Designing an antibody against a bacterial CDGSH zinc finger protein

Lysine and arginine pose a double problem for a binder: each carries a positive charge at the end of a flexible, partly greasy stalk. This site on a bacterial iron-binding zinc finger CDGSH type domain-containing protein has several such residues, spread over helix, strand and loop.

The target: MENRIKISDNGPLEVSGEFQLVDSEGNEYTKKAKVYLCRCGLSNKKPFCDGSHKRGGFESSPRASG

The starting antibody Fv: VH: QVQLVQSGAEVKKPGASVKVSCKAFGYTFTKHEIHWVRQAPGQGLEWVGWIYPYNGRTNYAQKFQGRVTMTRDTSISTAYMELSRLRSDDTAVYYCARYNKDTTAFDIWGQGTMVTVSS VL: DIQMTQSPSSVSASVGDRVTIACRASESLYDMVNWYQQRPGKAPQLLIYAADDLQSGVPSRFSGSGSGTDFTLTINSLQPEDFATYYCQQYDSIPFTFGGGTKLEIK

Predicted structure:
């Protein structure tokens, strides 16, 4: 199984693999094979993506070599 | 008991307008968007738009821009959808639904209002 | 607009069977798909949100999976009350769109 974080163009972080997602007090979120984390800062269910990146016109298409 | 109760069936002629009401019970009306979804007989579901009762902001599917108006009256916890210049392909059951921001889904639906447009 | 293609359009099954319903999106949605059940003459009811999260009060025989463009609703051990029409729905982009529906009928 591959542990991976993919930066989606104009969208969320796609987190897959064996990760613990914890809040600032160390409480663990429910484990899932994939989770989609907000990158735009606009989600109403942070830390998770809710589609607000499209509603807010979020533009970010980073490239690792560049 | 959390529920949305809609106004009764309407029969209209082409060119008329219809206004459907959706009264909220058992929760804080102003804290949740109300979305409207329609279903033509024997067909699937079609999103019309939403209103946020707290501030009255709306967003309409482009297909309905210029023909739909969504309003609310917070004093009676009621949302409204008005559709103008009706035509026969507007015949459908119109549902209001509560949007839950934590699930990002419609967790409570009204019973539906049949609007029939015929000459 | 994002197209949601459901398959099959209908399925005939017996109580106790396992049924799988597919939904394909015209572009990547991450996990932004919900599933609804609609019994004849009734409003839809939420079953699954965010692709695989079970709504409160929904029996554990219902499950969702998928990400990106391909999503699945599975019903394990069908019960008589499960014979209904099922819709997927995307909330990635306005307008929100639904699949065409899958009618599950008793065999």

Numbering is sequential along each chain. Antibody residues are marked VH or VL, and unmarked residues are the target's. Every structure and verdict on binding here comes from computation, with nothing measured. Each round edits the template, the best design so far, and only swaps that improve on it are kept.

Round 1 tries VH K101I with VL M32F, and the predicted effect is negative. Both add hydrophobic surface, but neither this variant nor the start docks reliably, so contacts cannot explain the loss.

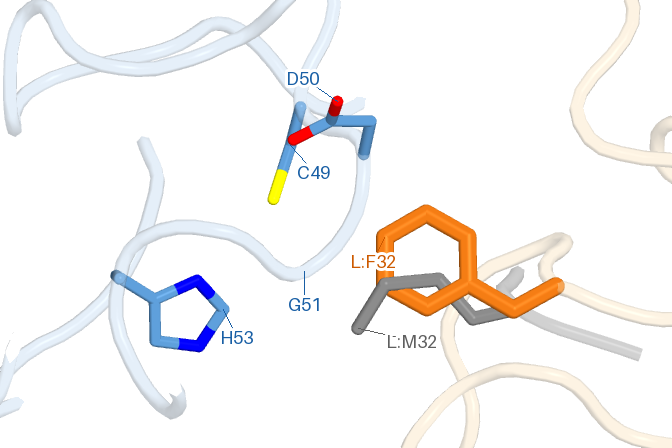
VL M32F near C49, D50, G51 and H53, with the old side chain gray, the new orange and target residues blue. Throughout, dashed lines are the polar contacts of just the one model drawn; the discussion ignores those that don't recur across predictions.

Round 2, VL D92L/S93D, brings a large predicted gain and becomes the template. A well-defined complex appears, in which both new residues lie against K54 in the target's helix and VL L92 makes a backbone hydrogen bond to R55. Leucine plausibly suits the lysine's stalk while aspartate keeps a negative charge nearby, though neither swap can take sole credit.

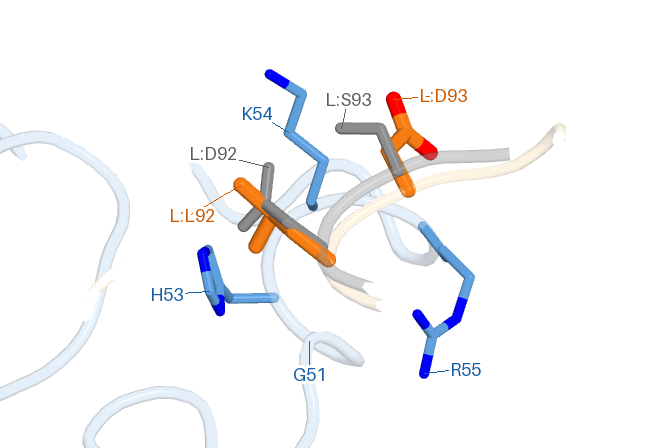
VL D92L/S93D beside K54 and R55.

In round 3, VL E27Q/M32Y is far inferior by the score. VL E27 had formed a salt bridge with K54, and VL M32 had rested on C49, D50 and G51; now the docking is uncertain. Lost charge, a bulky ring against that loop, or both may be responsible.

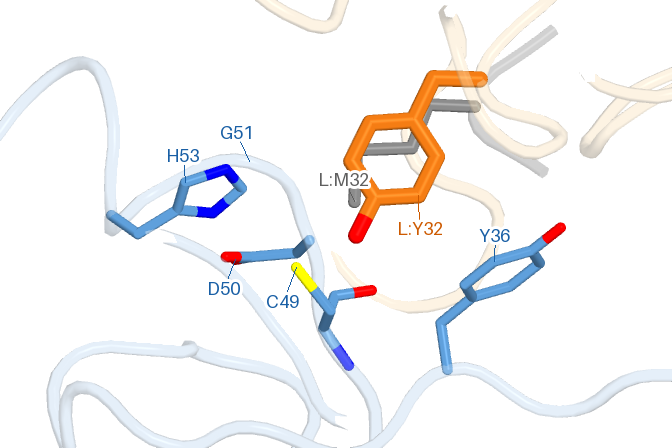
VL M32Y near C49, D50 and G51.

Round 4 makes VL M32N alone, a predicted gain that is carried forward. Methionine's packing gives way to a hydrogen bond with the backbone of G51, suggesting that this loop suits a compact polar partner. Elsewhere, VL S67 gains a hydrogen bond to K34 and VL Y91 settles against D50.

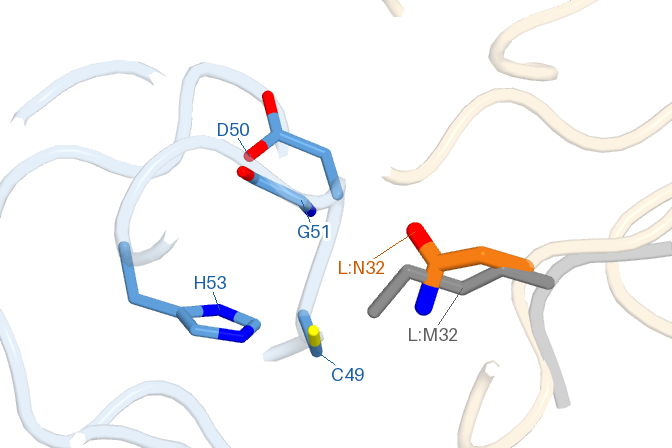
VL M32N beside C49, D50 and G51.

VL E27Y/Y30I, in round 5, gives a large predicted loss. Tyrosine touches K54 but cannot replace glutamate's salt bridge. The VL Y30 ring had covered S8, P12, Y36 and H53, whereas isoleucine reaches only P12 and Y36. Hydrogen bonds to K45 and K34 also go, and a new salt bridge from VL D93 to K54 apparently cannot compensate.

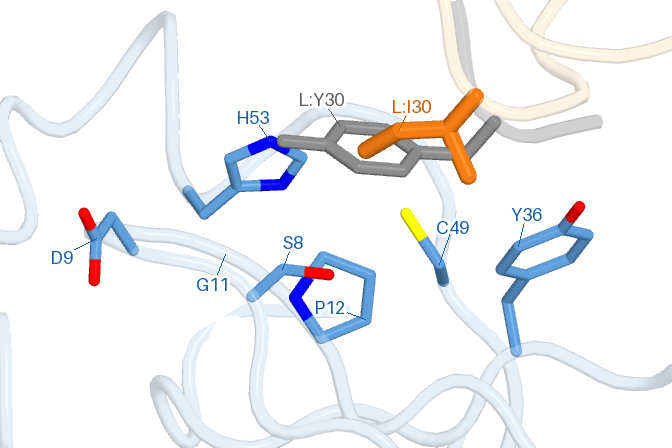
VL Y30I among S8, P12, Y36 and H53.

Round 6 pairs VH D102L with VL D31E, and the predicted effect is strongly negative. Locally little changes: VH 102 still grazes N44 and K45, and VL 31 still meets Y36. However, hydrogen bonds to K45, G51 and K34 disappear, perhaps because the swaps shift how the loops sit.

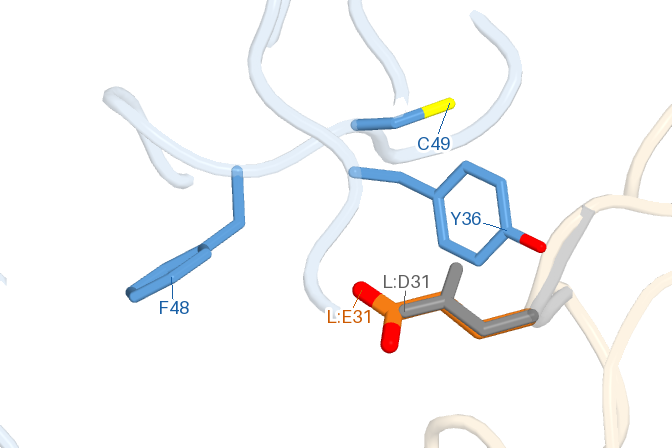
VL D31E near Y36, F48 and C49.

With VL D93P, round 7 is far inferior by the score. Proline still touches K54, and VL L92 gains contact with G51, but the salt bridge from VL E27 to K54 breaks. Proline removes a charge and constrains the backbone, either of which could unsettle the lysine.

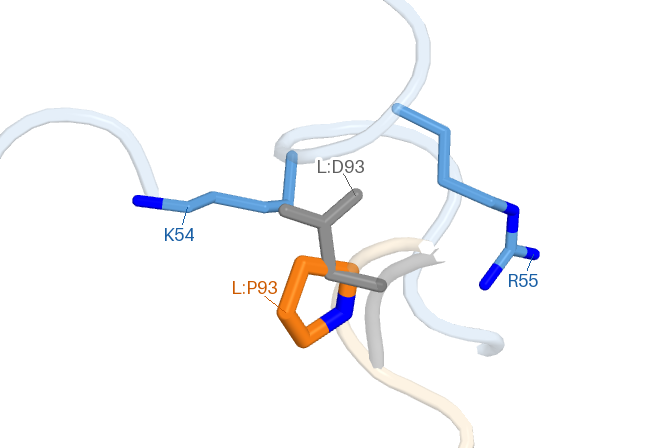
VL D93P beside K54 and R55.

Round 8 combines VH T104S and VL N32S for a predicted loss. The VH serine keeps threonine's hydrogen bond to K45 but not its packing against K45 and D50, while VL Y91 gains a hydrogen bond to K45. The VL serine loses the bond to G51, probably because it is too short.

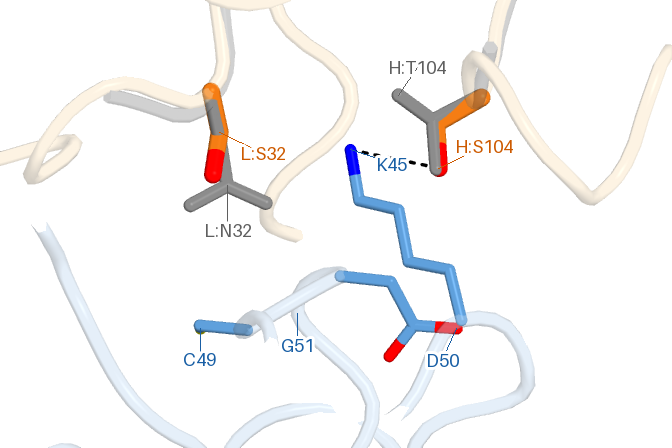
VH T104S and VL N32S with K45, D50 and G51.

In round 9, VH D102G with VL D31R produces a large predicted loss. VL D31 had leaned on Y36, and now no dependable complex forms. Removing acids and adding arginine probably suits this lysine-rich surface poorly, and glycine may also loosen CDR-H3.

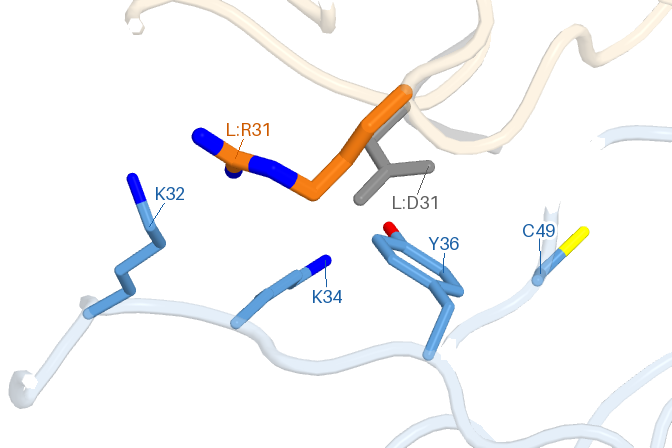
VL D31R near K32, K34 and Y36.

For round 10, VL D93P/I94G, the predicted effect is strongly negative. The original pair lay against K54 and R55, whereas the variant has no settled placement. Proline was already costly alone, so glycine's share is unclear.

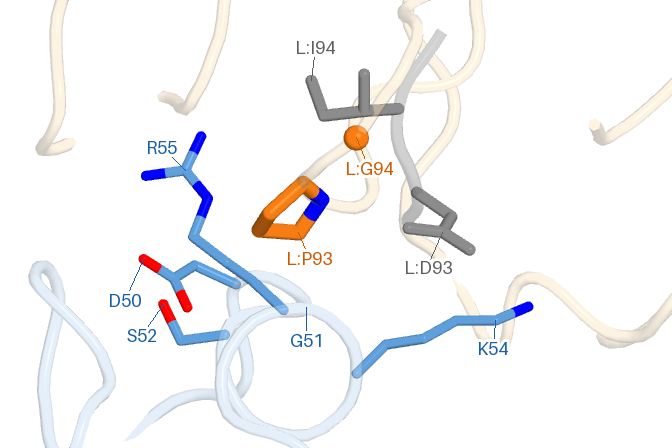
VL D93P/I94G near K54 and R55.

Round 11, VH T104S with VL D93S, is inferior by the score. VH S104 again keeps its hydrogen bond but sheds packing, and VL Y91 again bonds to K45. VL S93 still touches K54, though without a charge to complement it, which may contribute.

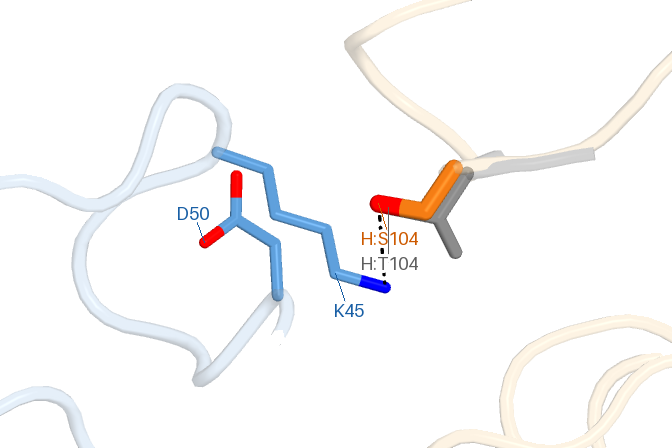
VH T104S beside K45 and D50.

Round 12 tests VH K31T, and the predicted effect is about neutral, so the template stays. Neither side chain makes lasting contact with the target, which likely explains the indifference.

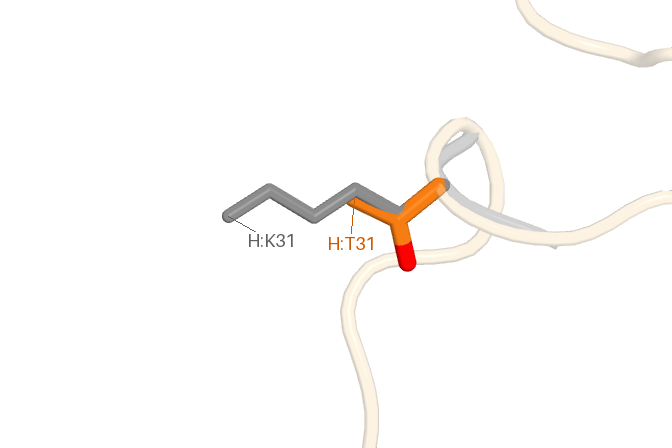
VH K31T, with no target residue close enough to draw.

VH K101T and VL Y30M give a large predicted loss in round 13. Threonine preserves the contact with N44, and VL F96 gains one with R55. But methionine, like isoleucine earlier, misses S8 and H53, suggesting that tyrosine's broad ring is hard to replace.

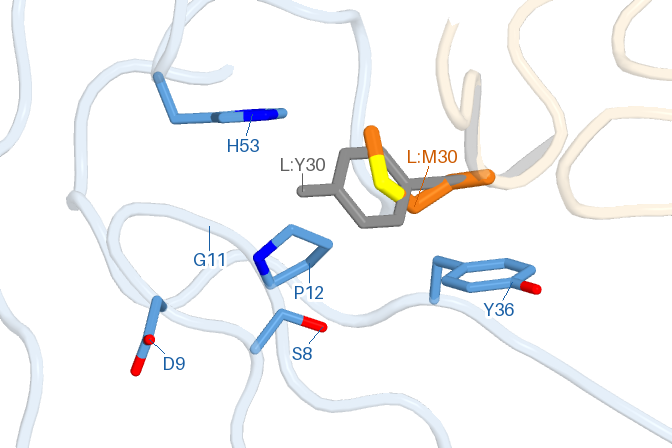
VL Y30M among S8, P12, Y36 and H53.

Round 14 joins VH K101L to VL E27K and is far inferior by the score. Leucine stays against N44, while the new VL lysine puts a positive charge beside K54, where the salt bridge was. That repulsion is the likelier cause.

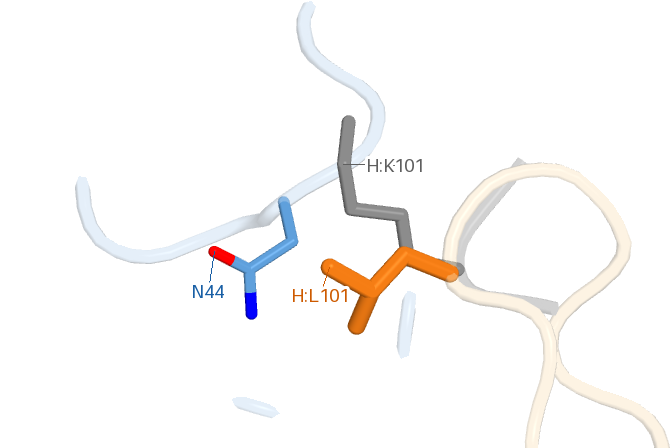
VH K101L beside N44.

In round 15, VL D93W/I94D has a strongly negative predicted effect. Tryptophan touches K54 without offering a charge, and aspartate only brushes R55, where isoleucine had packed. An acid near an arginine does not guarantee a salt bridge.

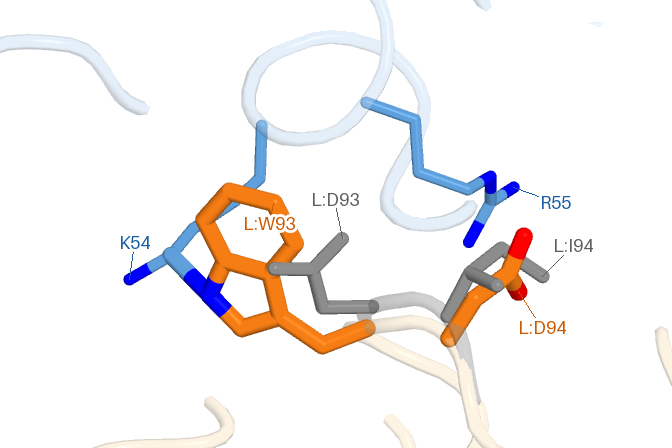
VL D93W/I94D beside K54 and R55.

Round 16, VH K101L/T104S, is superior by the score and becomes the template. Leucine keeps the N44 contact while removing a positive charge, plausibly welcome near K45. Serine touches K45 but gives up its hydrogen bond and the D50 contact; K45 instead bonds to VL Y91 and, through a backbone hydrogen bond, to VH T103. VL F96 meets R55, while VL S67 lets go of K34. Both swaps appeared earlier in losing pairs, so a pair's result need not apply to each member.

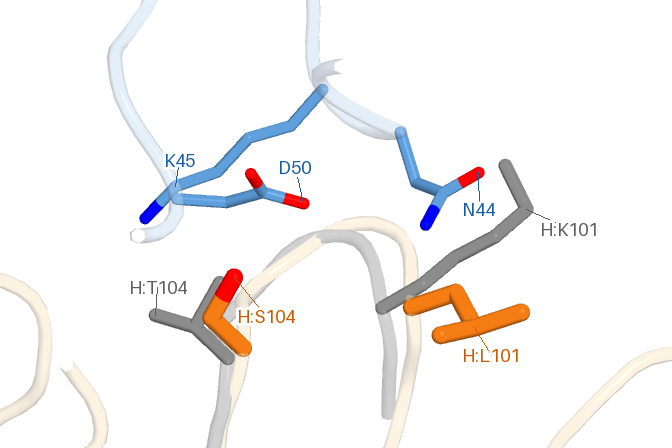
VH K101L/T104S with N44, K45 and D50.

Round 17 tries VH L101D with VL L92V, a large predicted loss. Aspartate still meets N44 and valine K54, but the backbone hydrogen bond from VL 92 to R55 goes, as do the VH T103 and VH S104 contacts with K45. Valine branches close to the backbone and may distort CDR-L3, while aspartate may shift CDR-H3.

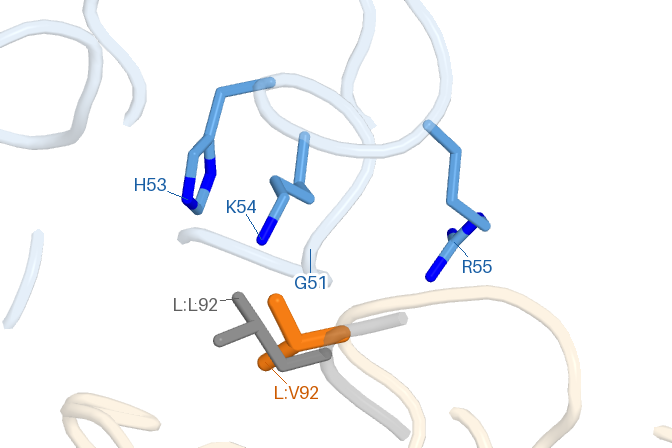
VL L92V near K54 and R55.

The best design is the round 16 template, carrying VH K101L/T104S and VL M32N/D92L/S93D. It is far superior to the start by the score, and its interface is predicted with confidence.

Its sequence: VH: QVQLVQSGAEVKKPGASVKVSCKAFGYTFTKHEIHWVRQAPGQGLEWVGWIYPYNGRTNYAQKFQGRVTMTRDTSISTAYMELSRLRSDDTAVYYCARYNLDTSAFDIWGQGTMVTVSS VL: DIQMTQSPSSVSASVGDRVTIACRASESLYDNVNWYQQRPGKAPQLLIYAADDLQSGVPSRFSGSGSGTDFTLTINSLQPEDFATYYCQQYLDIPFTFGGGTKLEIK

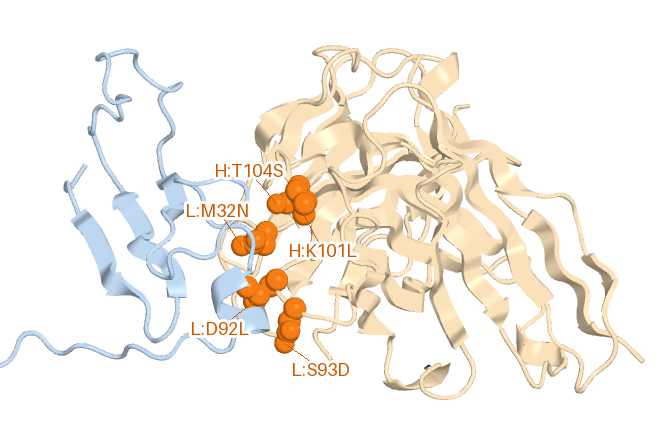
The whole final complex, with the target pale blue, the binder pale orange and side chains changed from the start as orange spheres.

The predictions favor an interface carried mostly by VL, with acids placed to meet lysines: VL E27 pairs with K54, VL D93 lies alongside it, and VL D52 and VL D53 pair with K32. They also favor leucine at VL 92 against K54, an aromatic ring at VL 96 against R55, tyrosine at VL 30 across S8, P12, Y36 and H53, and asparagine at VL 32 to reach the G51 backbone. Around N44 and K45, the preferred arrangement is uncharged, with VH L101 and VH S104 packing while VH T103 and VL Y91 supply hydrogen bonds.

Proline at VL 93 is the clearest thing to avoid. On the less direct evidence of paired swaps, the predictions also disfavor positive charge at VL 27 or VL 31, rings at VL 32, losing the ring at VL 30, and smaller side chains at VL 92 or VL 94.